Designing a minibinder against a bacteriophage CI repressor

The binder covers a largely hydrophobic surface of the bacteriophage CI repressor from Desulfovibrio porci, formed by short helices and a neighboring loop. The starting design has 86 residues and lays two helices across this patch. All structures and binding effects described here are computed, and none is measured.

Target sequence: MTEDPAPYGSLLYQADPEARWNRLLEAAECHNQSELAAFLGLRQFVVSDARRRGSIPSEWLLTLLRERWINPAWILTGAGARFLQTVPVAGGSLSWSGAGGMRA

Starting binder: MEAARAAALSEAAAKRLKTRFREQERQMGEQFAQVIKLLAEEAGADGDPEKLIKLIKELIELYKEMRKELRKDFIKVMKKFKKRDQ

A model of the two together, with the target as the first chain:
């Protein structure tokens, strides 16, 4: 069975749900679905059901953006920057990434 | 005379910092526009317009919050730069 990419180059064209799921785990700094459920504050069944369907709820993407500054487009497609605010100002540091819950 | 030269160099450095701040702010705006477009296309395919509107409102509010934090960090950098130069 083959999954064709979406015709518009949108998130639907990324037809590899396993790769997308792995980027979700990486963004959440989780090794498995149990850790991801704990991070999101969800029951494990909710997470396993989403994985089985091959979908990532928008609320999870917002949580990762808010908490870790993870670019939702990167999770969904693998394209673009992993973090939305990662470019340092001249003479500054990466501390510009302090908004939205990401802290190194 | 040397004070005038030092002030000119400090002003040039401050201008470079302001320019990079504006560029970073523009990049953030472009990234959020891409995120909104991508998620709106997904939620629109889902066929729930109230969920889509709520998602976009949350993204816009988050963008405003992040822009505010970026400006706060820039002000802190400028204060440290001017204090060092004084």
């Amino acid at each position: 069975m083959t999954e064709d990419p979406a015709p518009y180059g949108s998130l639907l064209y990324q037809a590899d749900p396993e790769a997308r799921w792995n980027r979700l785990l990486e963004a959440a700094e989780c090794h498995n679905q149990s850790e991801l459920a704990a991070f999101l504050g969800l029951r494990q069944f909710v997470v396993s059901d989403a994985r089985r369907r091959g979908s990532i709820p928008s609320e999870w993407l917002l949580t990762l953006l808010r908490e870790r500054w993870i670019n939702p487009a990167w999770i969904l497609t693998g394209a673009g920057a992993r973090f939305l605010q990662t470019v340092p100002v001249a003479g500054g540091s990466l501390s510009w990434s302090g908004a939205g819950g990401m802290r190194a | 005379m040397e004070a005038a030269r030092a002030a000119a160099l400090s002003e040039a450095a401050a201008k470079r910092l302001k320019t990079r701040f504006r560029e970073q702010e523009r990049q953030m705006g472009e990234q959020f526009a891409q995120v909104i477009k991508l998620l709106a296309e997904e939620a629109g395919a889902d066929g729930d317009p109230e969920k889509l509107i709520k998602l976009i409102k949350e993204l816009i509010e988050l963008y405003k919050e992040m822009r505010k934090e970026l400006r706060k960090d820039f002000i802190k950098v400028m204060k440290k730069f001017k204090k060092r130069d004084q």

Every swap is made in the binder. Each candidate is built from, and compared with, the best design so far, called the template.

1. What does D73K do, reversing the charge of a second-helix residue that has no steady contact with the target? Prediction: Computed binding stays about level, and the template is unchanged. The pose shifts, but lysine finds no lasting partner either, which probably explains why the charge matters so little.

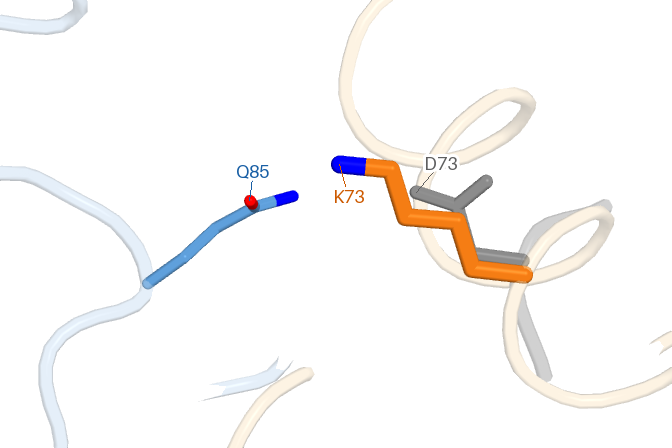
D73K near target Q85, with the old binder overlaid on the new pose; in the close-ups, the old side chain is gray, the new one orange and target residues blue. In every panel, a dashed line is a polar contact in that particular model; the text goes by what most predictions agree on, which may be fewer bonds.

2. How does Q31R fare in the first helix, where glutamine rests against target L84? Prediction: The swap is computed to be unfavorable and is dropped. No reliable pose emerges, so the new contacts are unknown. A long, charged side chain may be hard to fit beside this leucine.

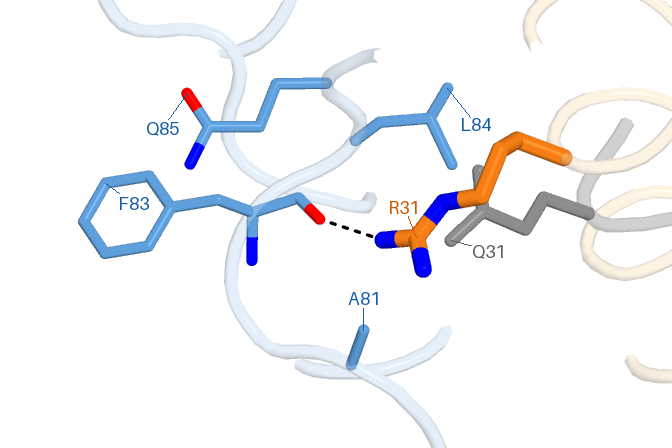
Q31R with target A81, F83, L84 and Q85.

3. What follows from M66Y, at a second-helix methionine that lies against target W69? Prediction: Computed binding hardly moves, so methionine stays. In a shifted pose, tyrosine touches target W69 and P88 and hydrogen-bonds to the backbone of target L65, while binder Q24 meets target W96. These added contacts do not explain the neutral result.

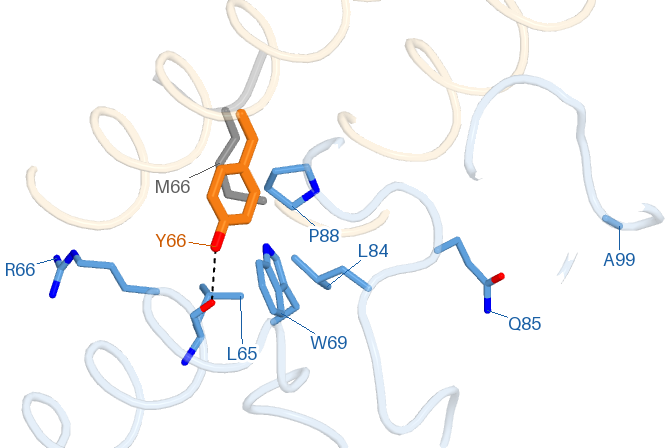
M66Y with target L65, R66, W69, L84 and P88.

4. Does branching matter in L62I, where the binder's second-helix leucine packs against target L65 and R66? Prediction: Computed binding goes up, and this candidate becomes the template. The pose adjusts, and isoleucine keeps both contacts while also reaching the target's own L62. Branching closer to the backbone seems to fit this nonpolar patch better.

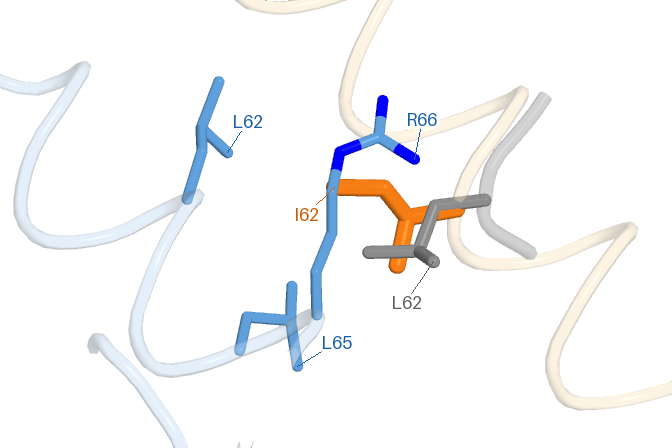
Binder L62I with target L62, L65 and R66.

5. What happens with R20S, which shortens a first-helix arginine lying against target W96? Prediction: Binding is predicted to stay much the same, and the swap is not kept. Serine has no steady contact, and the altered pose brings binder E58 near the like charge of target E59. The arginine's contact with the tryptophan appears dispensable in this template.

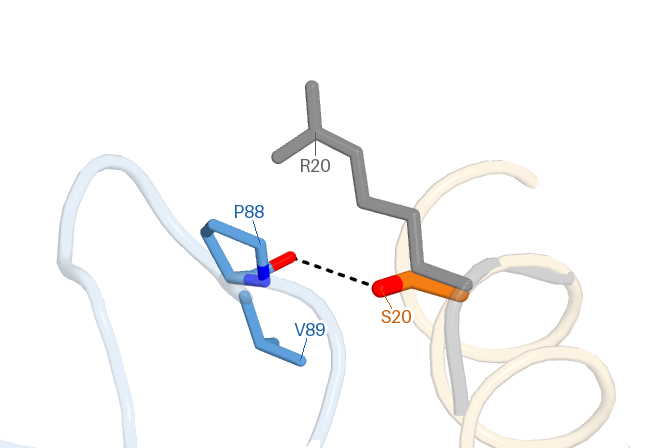
R20S near target P88 and V89, with the old binder overlaid on the new pose.

6. How do Q24E and Q31S work together in the first helix? Binder Q24 contacts target Q85, T86 and W96, and binder Q31 contacts target L84 and Q85. Prediction: The pair is predicted to weaken binding and is set aside. Glutamate only grazes target T86, and serine only grazes target L84. A looser hold on the loop is the likely cause, though neither swap can be blamed alone.

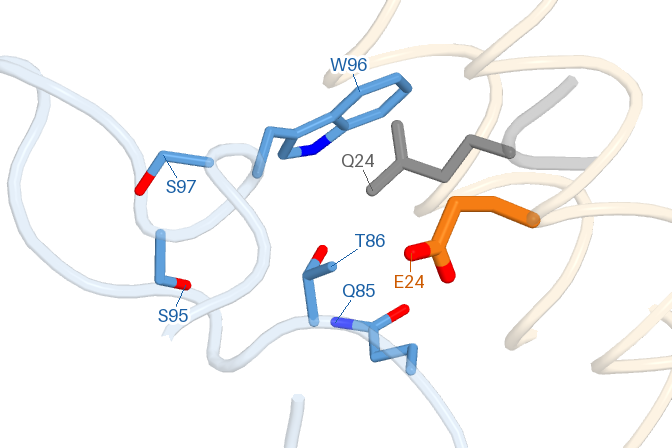
Q24E with target Q85, T86 and W96.

7. What comes of F32L, at a first-helix phenylalanine seated against target L65 and L84? Prediction: Computed binding goes down, so phenylalanine remains. The candidate cannot be placed on the target with confidence. Leucine is also hydrophobic, but it may be too small to span the two target leucines as the ring does.

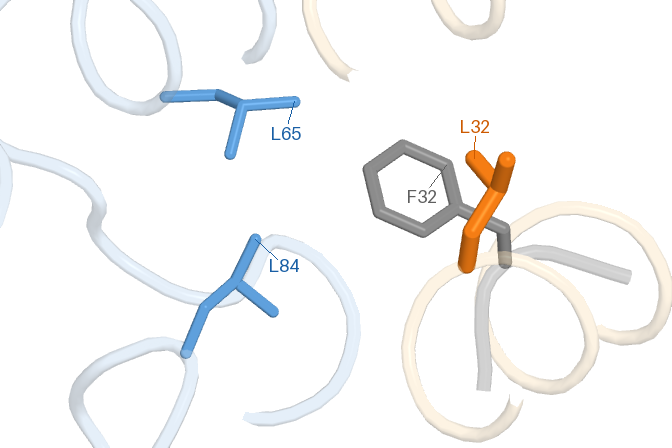
F32L with target L65 and L84.

8. What about Q31L, which makes the first-helix contact with target L84 and Q85 nonpolar? Prediction: Computed binding goes down sharply, and the template stands. Again there is no dependable pose. With arginine also unfavorable, and serine part of an unfavorable pair, the site seems to prefer glutamine's combination of reach and an uncharged polar tip.

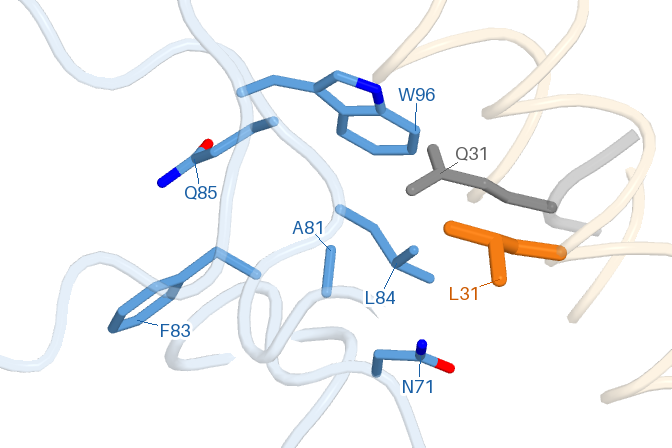
Q31L with target N71, F83, L84 and Q85.

9. What is the effect of E42Y, late in the first helix, where glutamate only brushes target R20 and L76? Prediction: The swap is predicted to strengthen binding and joins the template. The pose shifts, and tyrosine packs against target L12 and L76 while hydrogen-bonding to the backbone of target I56. A nonpolar ring with a polar tip plausibly suits a site offering both leucines and an available backbone group.

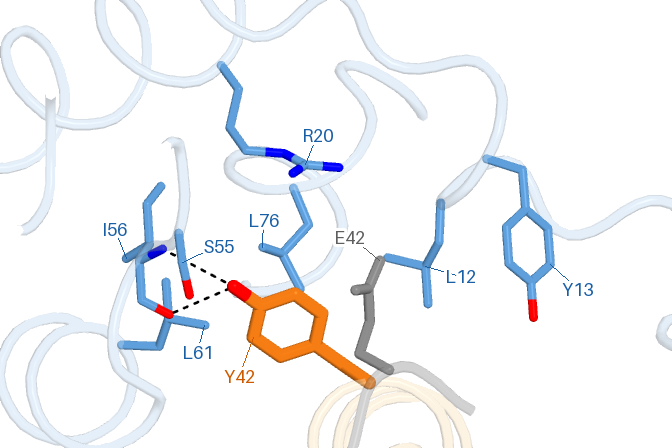
E42Y with target L12, R20, I56 and L76.

10. What results from Y42E with L55T? Binder Y42 holds target L12, I56 and L76, while binder L55, in the second helix, rests on target S58 and L62. Prediction: The combination is computed to be unfavorable and is discarded. Glutamate trades the tyrosine's contacts for a salt bridge to target R20, and threonine hydrogen-bonds to target S58 but loses target L62. As the pose moves, binder L39 leaves target P72 and binder M66 meets target T86. The polar gains apparently fail to repay the lost packing. Candidate 9 points to position 42 as a contributor, while threonine's share is unknown.

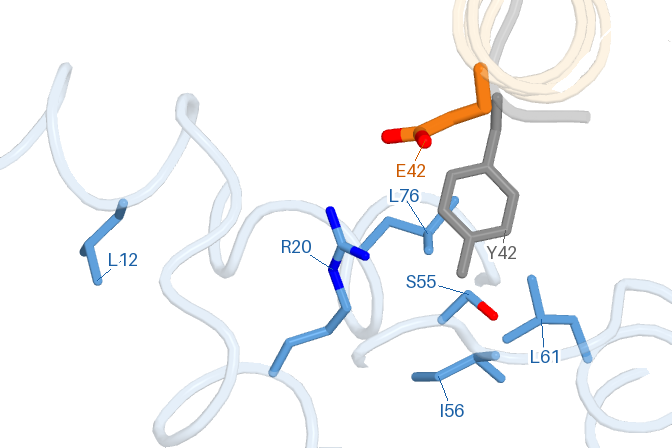
Y42E with target L12, R20, I56 and L76.

11. What do A45E in the first helix and F74Y in the second do, given that neither original residue steadily touches the target? Prediction: Computed binding is essentially unchanged, and neither is kept. Glutamate skims target Y13, tyrosine finds no steady partner, and binder Q34 picks up target Y8. These contacts may be too peripheral to matter.

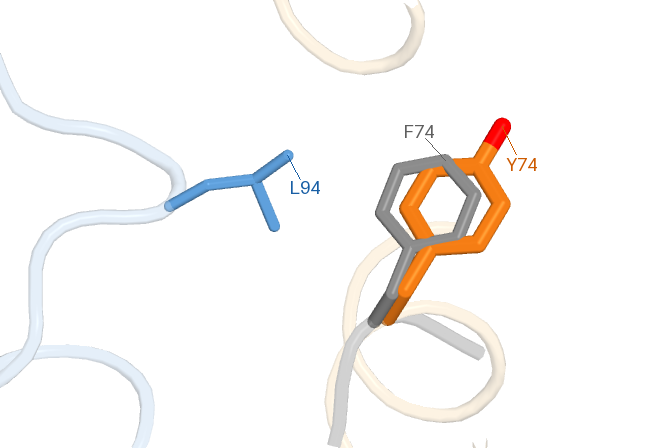
F74Y near target L94, with the old binder overlaid on the new pose.

12. Does K72R change anything at a second-helix lysine with no regular target partner? Prediction: The swap is computed to be neutral and is left out. Arginine keeps the same charge and likewise stays clear of the target, the probable reason. Binder Q34 again meets target Y8.

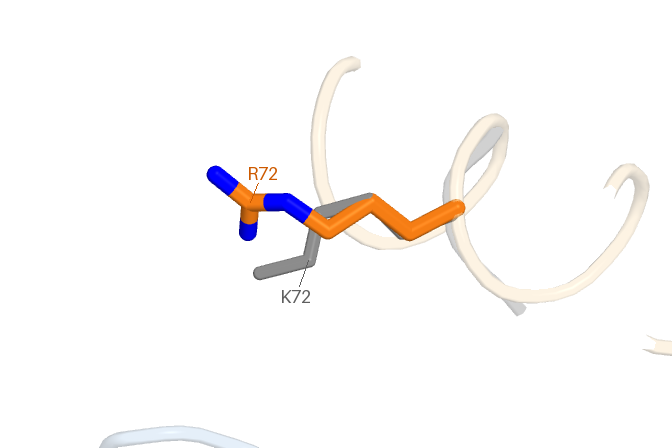
K72R, with the old binder overlaid on the new pose and no target residue near enough to draw.

13. How does E58Y fare, where the second-helix glutamate lies against target L62? Prediction: It is predicted to weaken binding, so glutamate stays. Tyrosine retains target L62 and adds both packing and a hydrogen bond with target R66, so the contacts do not explain the decline. Losing a negative charge near that arginine is one possibility.

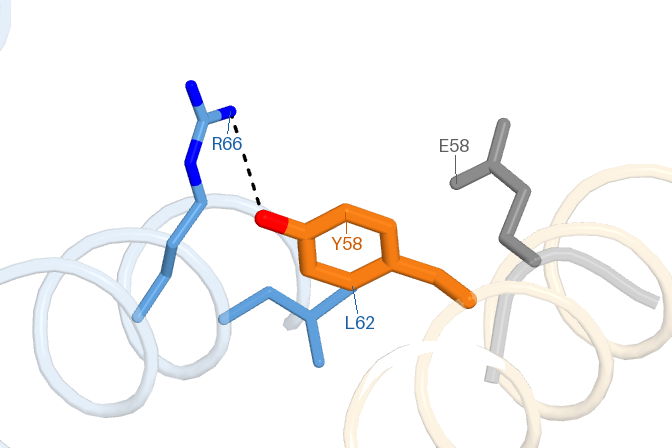
E58Y with target L62 and R66.

14. What does P49E do at the start of the second helix, where proline makes no lasting target contact? Prediction: Computed binding holds steady, and the template keeps proline. Glutamate also sits off the interface, which likely accounts for the result. The contact between binder Q34 and target Y8 recurs.

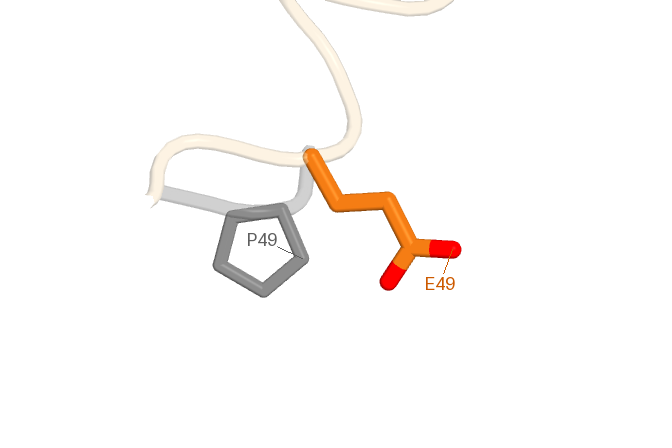
P49E, with no target residue near enough to draw.

15. What happens when V35I is paired with D73E, each adding one carbon? Binder V35, in the first helix, packs against target P72 and L84, while binder D73 has no steady partner. Prediction: The pair is computed to be favorable, and both enter the template. Isoleucine keeps the same partners, and glutamate just reaches target S95. Elsewhere, binder R20 meets target V89, and binder Q24 hydrogen-bonds to the backbone of target V87. Fuller packing or a better-seated loop could be responsible, but the two swaps cannot be separated.

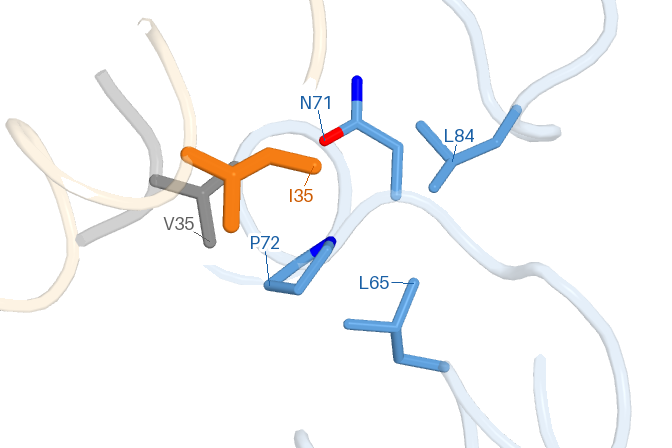
V35I with target L65, P72 and L84.

16. What follows from Q27L in the first helix and E69Y in the second? Binder Q27 lightly touches target V87, and binder E69 lightly touches target W69. Prediction: Computed binding goes up, and both swaps are carried forward. Leucine packs against target Q85 and T86, and tyrosine against target W69. Binder Q31 also gains target Q85, and binder L70 gains target W69. Replacing glancing polar contacts with nonpolar and aromatic packing probably helps, although the credit belongs to the pair.

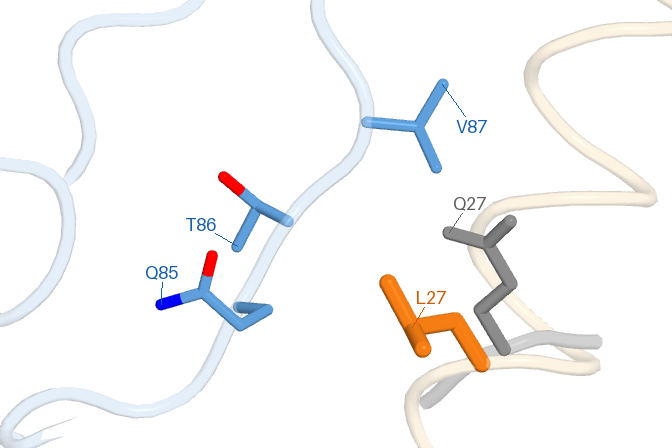
Q27L with target Q85, T86 and V87.

17. What does A45E do by itself, at a first-helix alanine that still has no steady target contact? Prediction: No appreciable change in binding is predicted, and alanine is retained. Glutamate now packs against and hydrogen-bonds to target Y13, and binder Y42 adds target L61. A hydrogen bond at the edge of the interface may simply replace one with water.

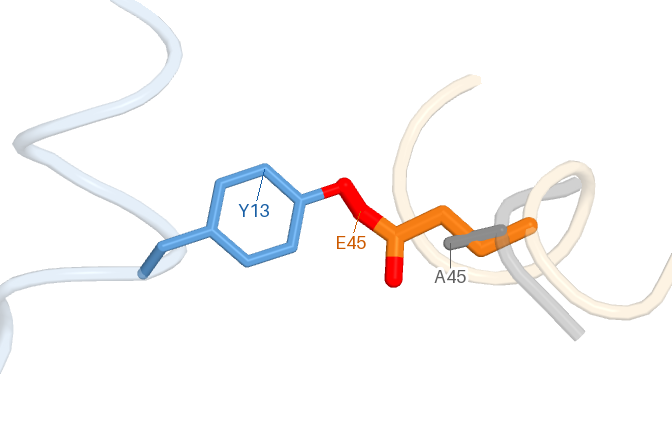
A45E with target Y13.

The best design overall is candidate 16, which carries Q27L, V35I, E42Y, L62I, E69Y and D73E. It is predicted to bind far more strongly than the starting design, and its interface is modelled with confidence.

Final binder: MEAARAAALSEAAAKRLKTRFREQERLMGEQFAQIIKLLAEYAGADGDPEKLIKLIKELIEIYKEMRKYLRKEFIKVMKKFKKRDQ

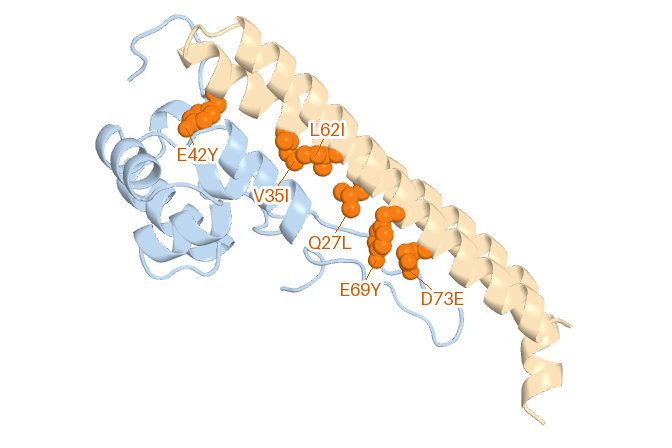
The final complex, with the target pale blue, the binder pale orange and the side chains that differ from the start as orange spheres.

For this target, the predictions favor a hydrophobic center: binder F32 against target L65 and L84, and binder I62 against target L62, L65 and R66. Binder I35, L38, L39, L55 and L59 extend that packing, while binder M28, M66, Y69 and L70 gather around target W69. At one end, they favor tyrosine at binder position 42, pairing leucine contacts with a backbone hydrogen bond. Along the target loop, binder Q24 and Q31 hydrogen-bond to the backbone of target V87 and Q85, with binder L27 packed between them. The support for I35, L27, Y69 and E73 comes only from paired swaps.

The predictions argue against replacing binder Q31 with arginine or leucine, shrinking F32 to leucine, putting tyrosine at position 58, or giving up nonpolar packing at positions 42 and 55 together. The swaps tried at binder positions 45, 49, 72 and 74 offer little, and an extra hydrogen bond alone is no assurance of stronger computed binding.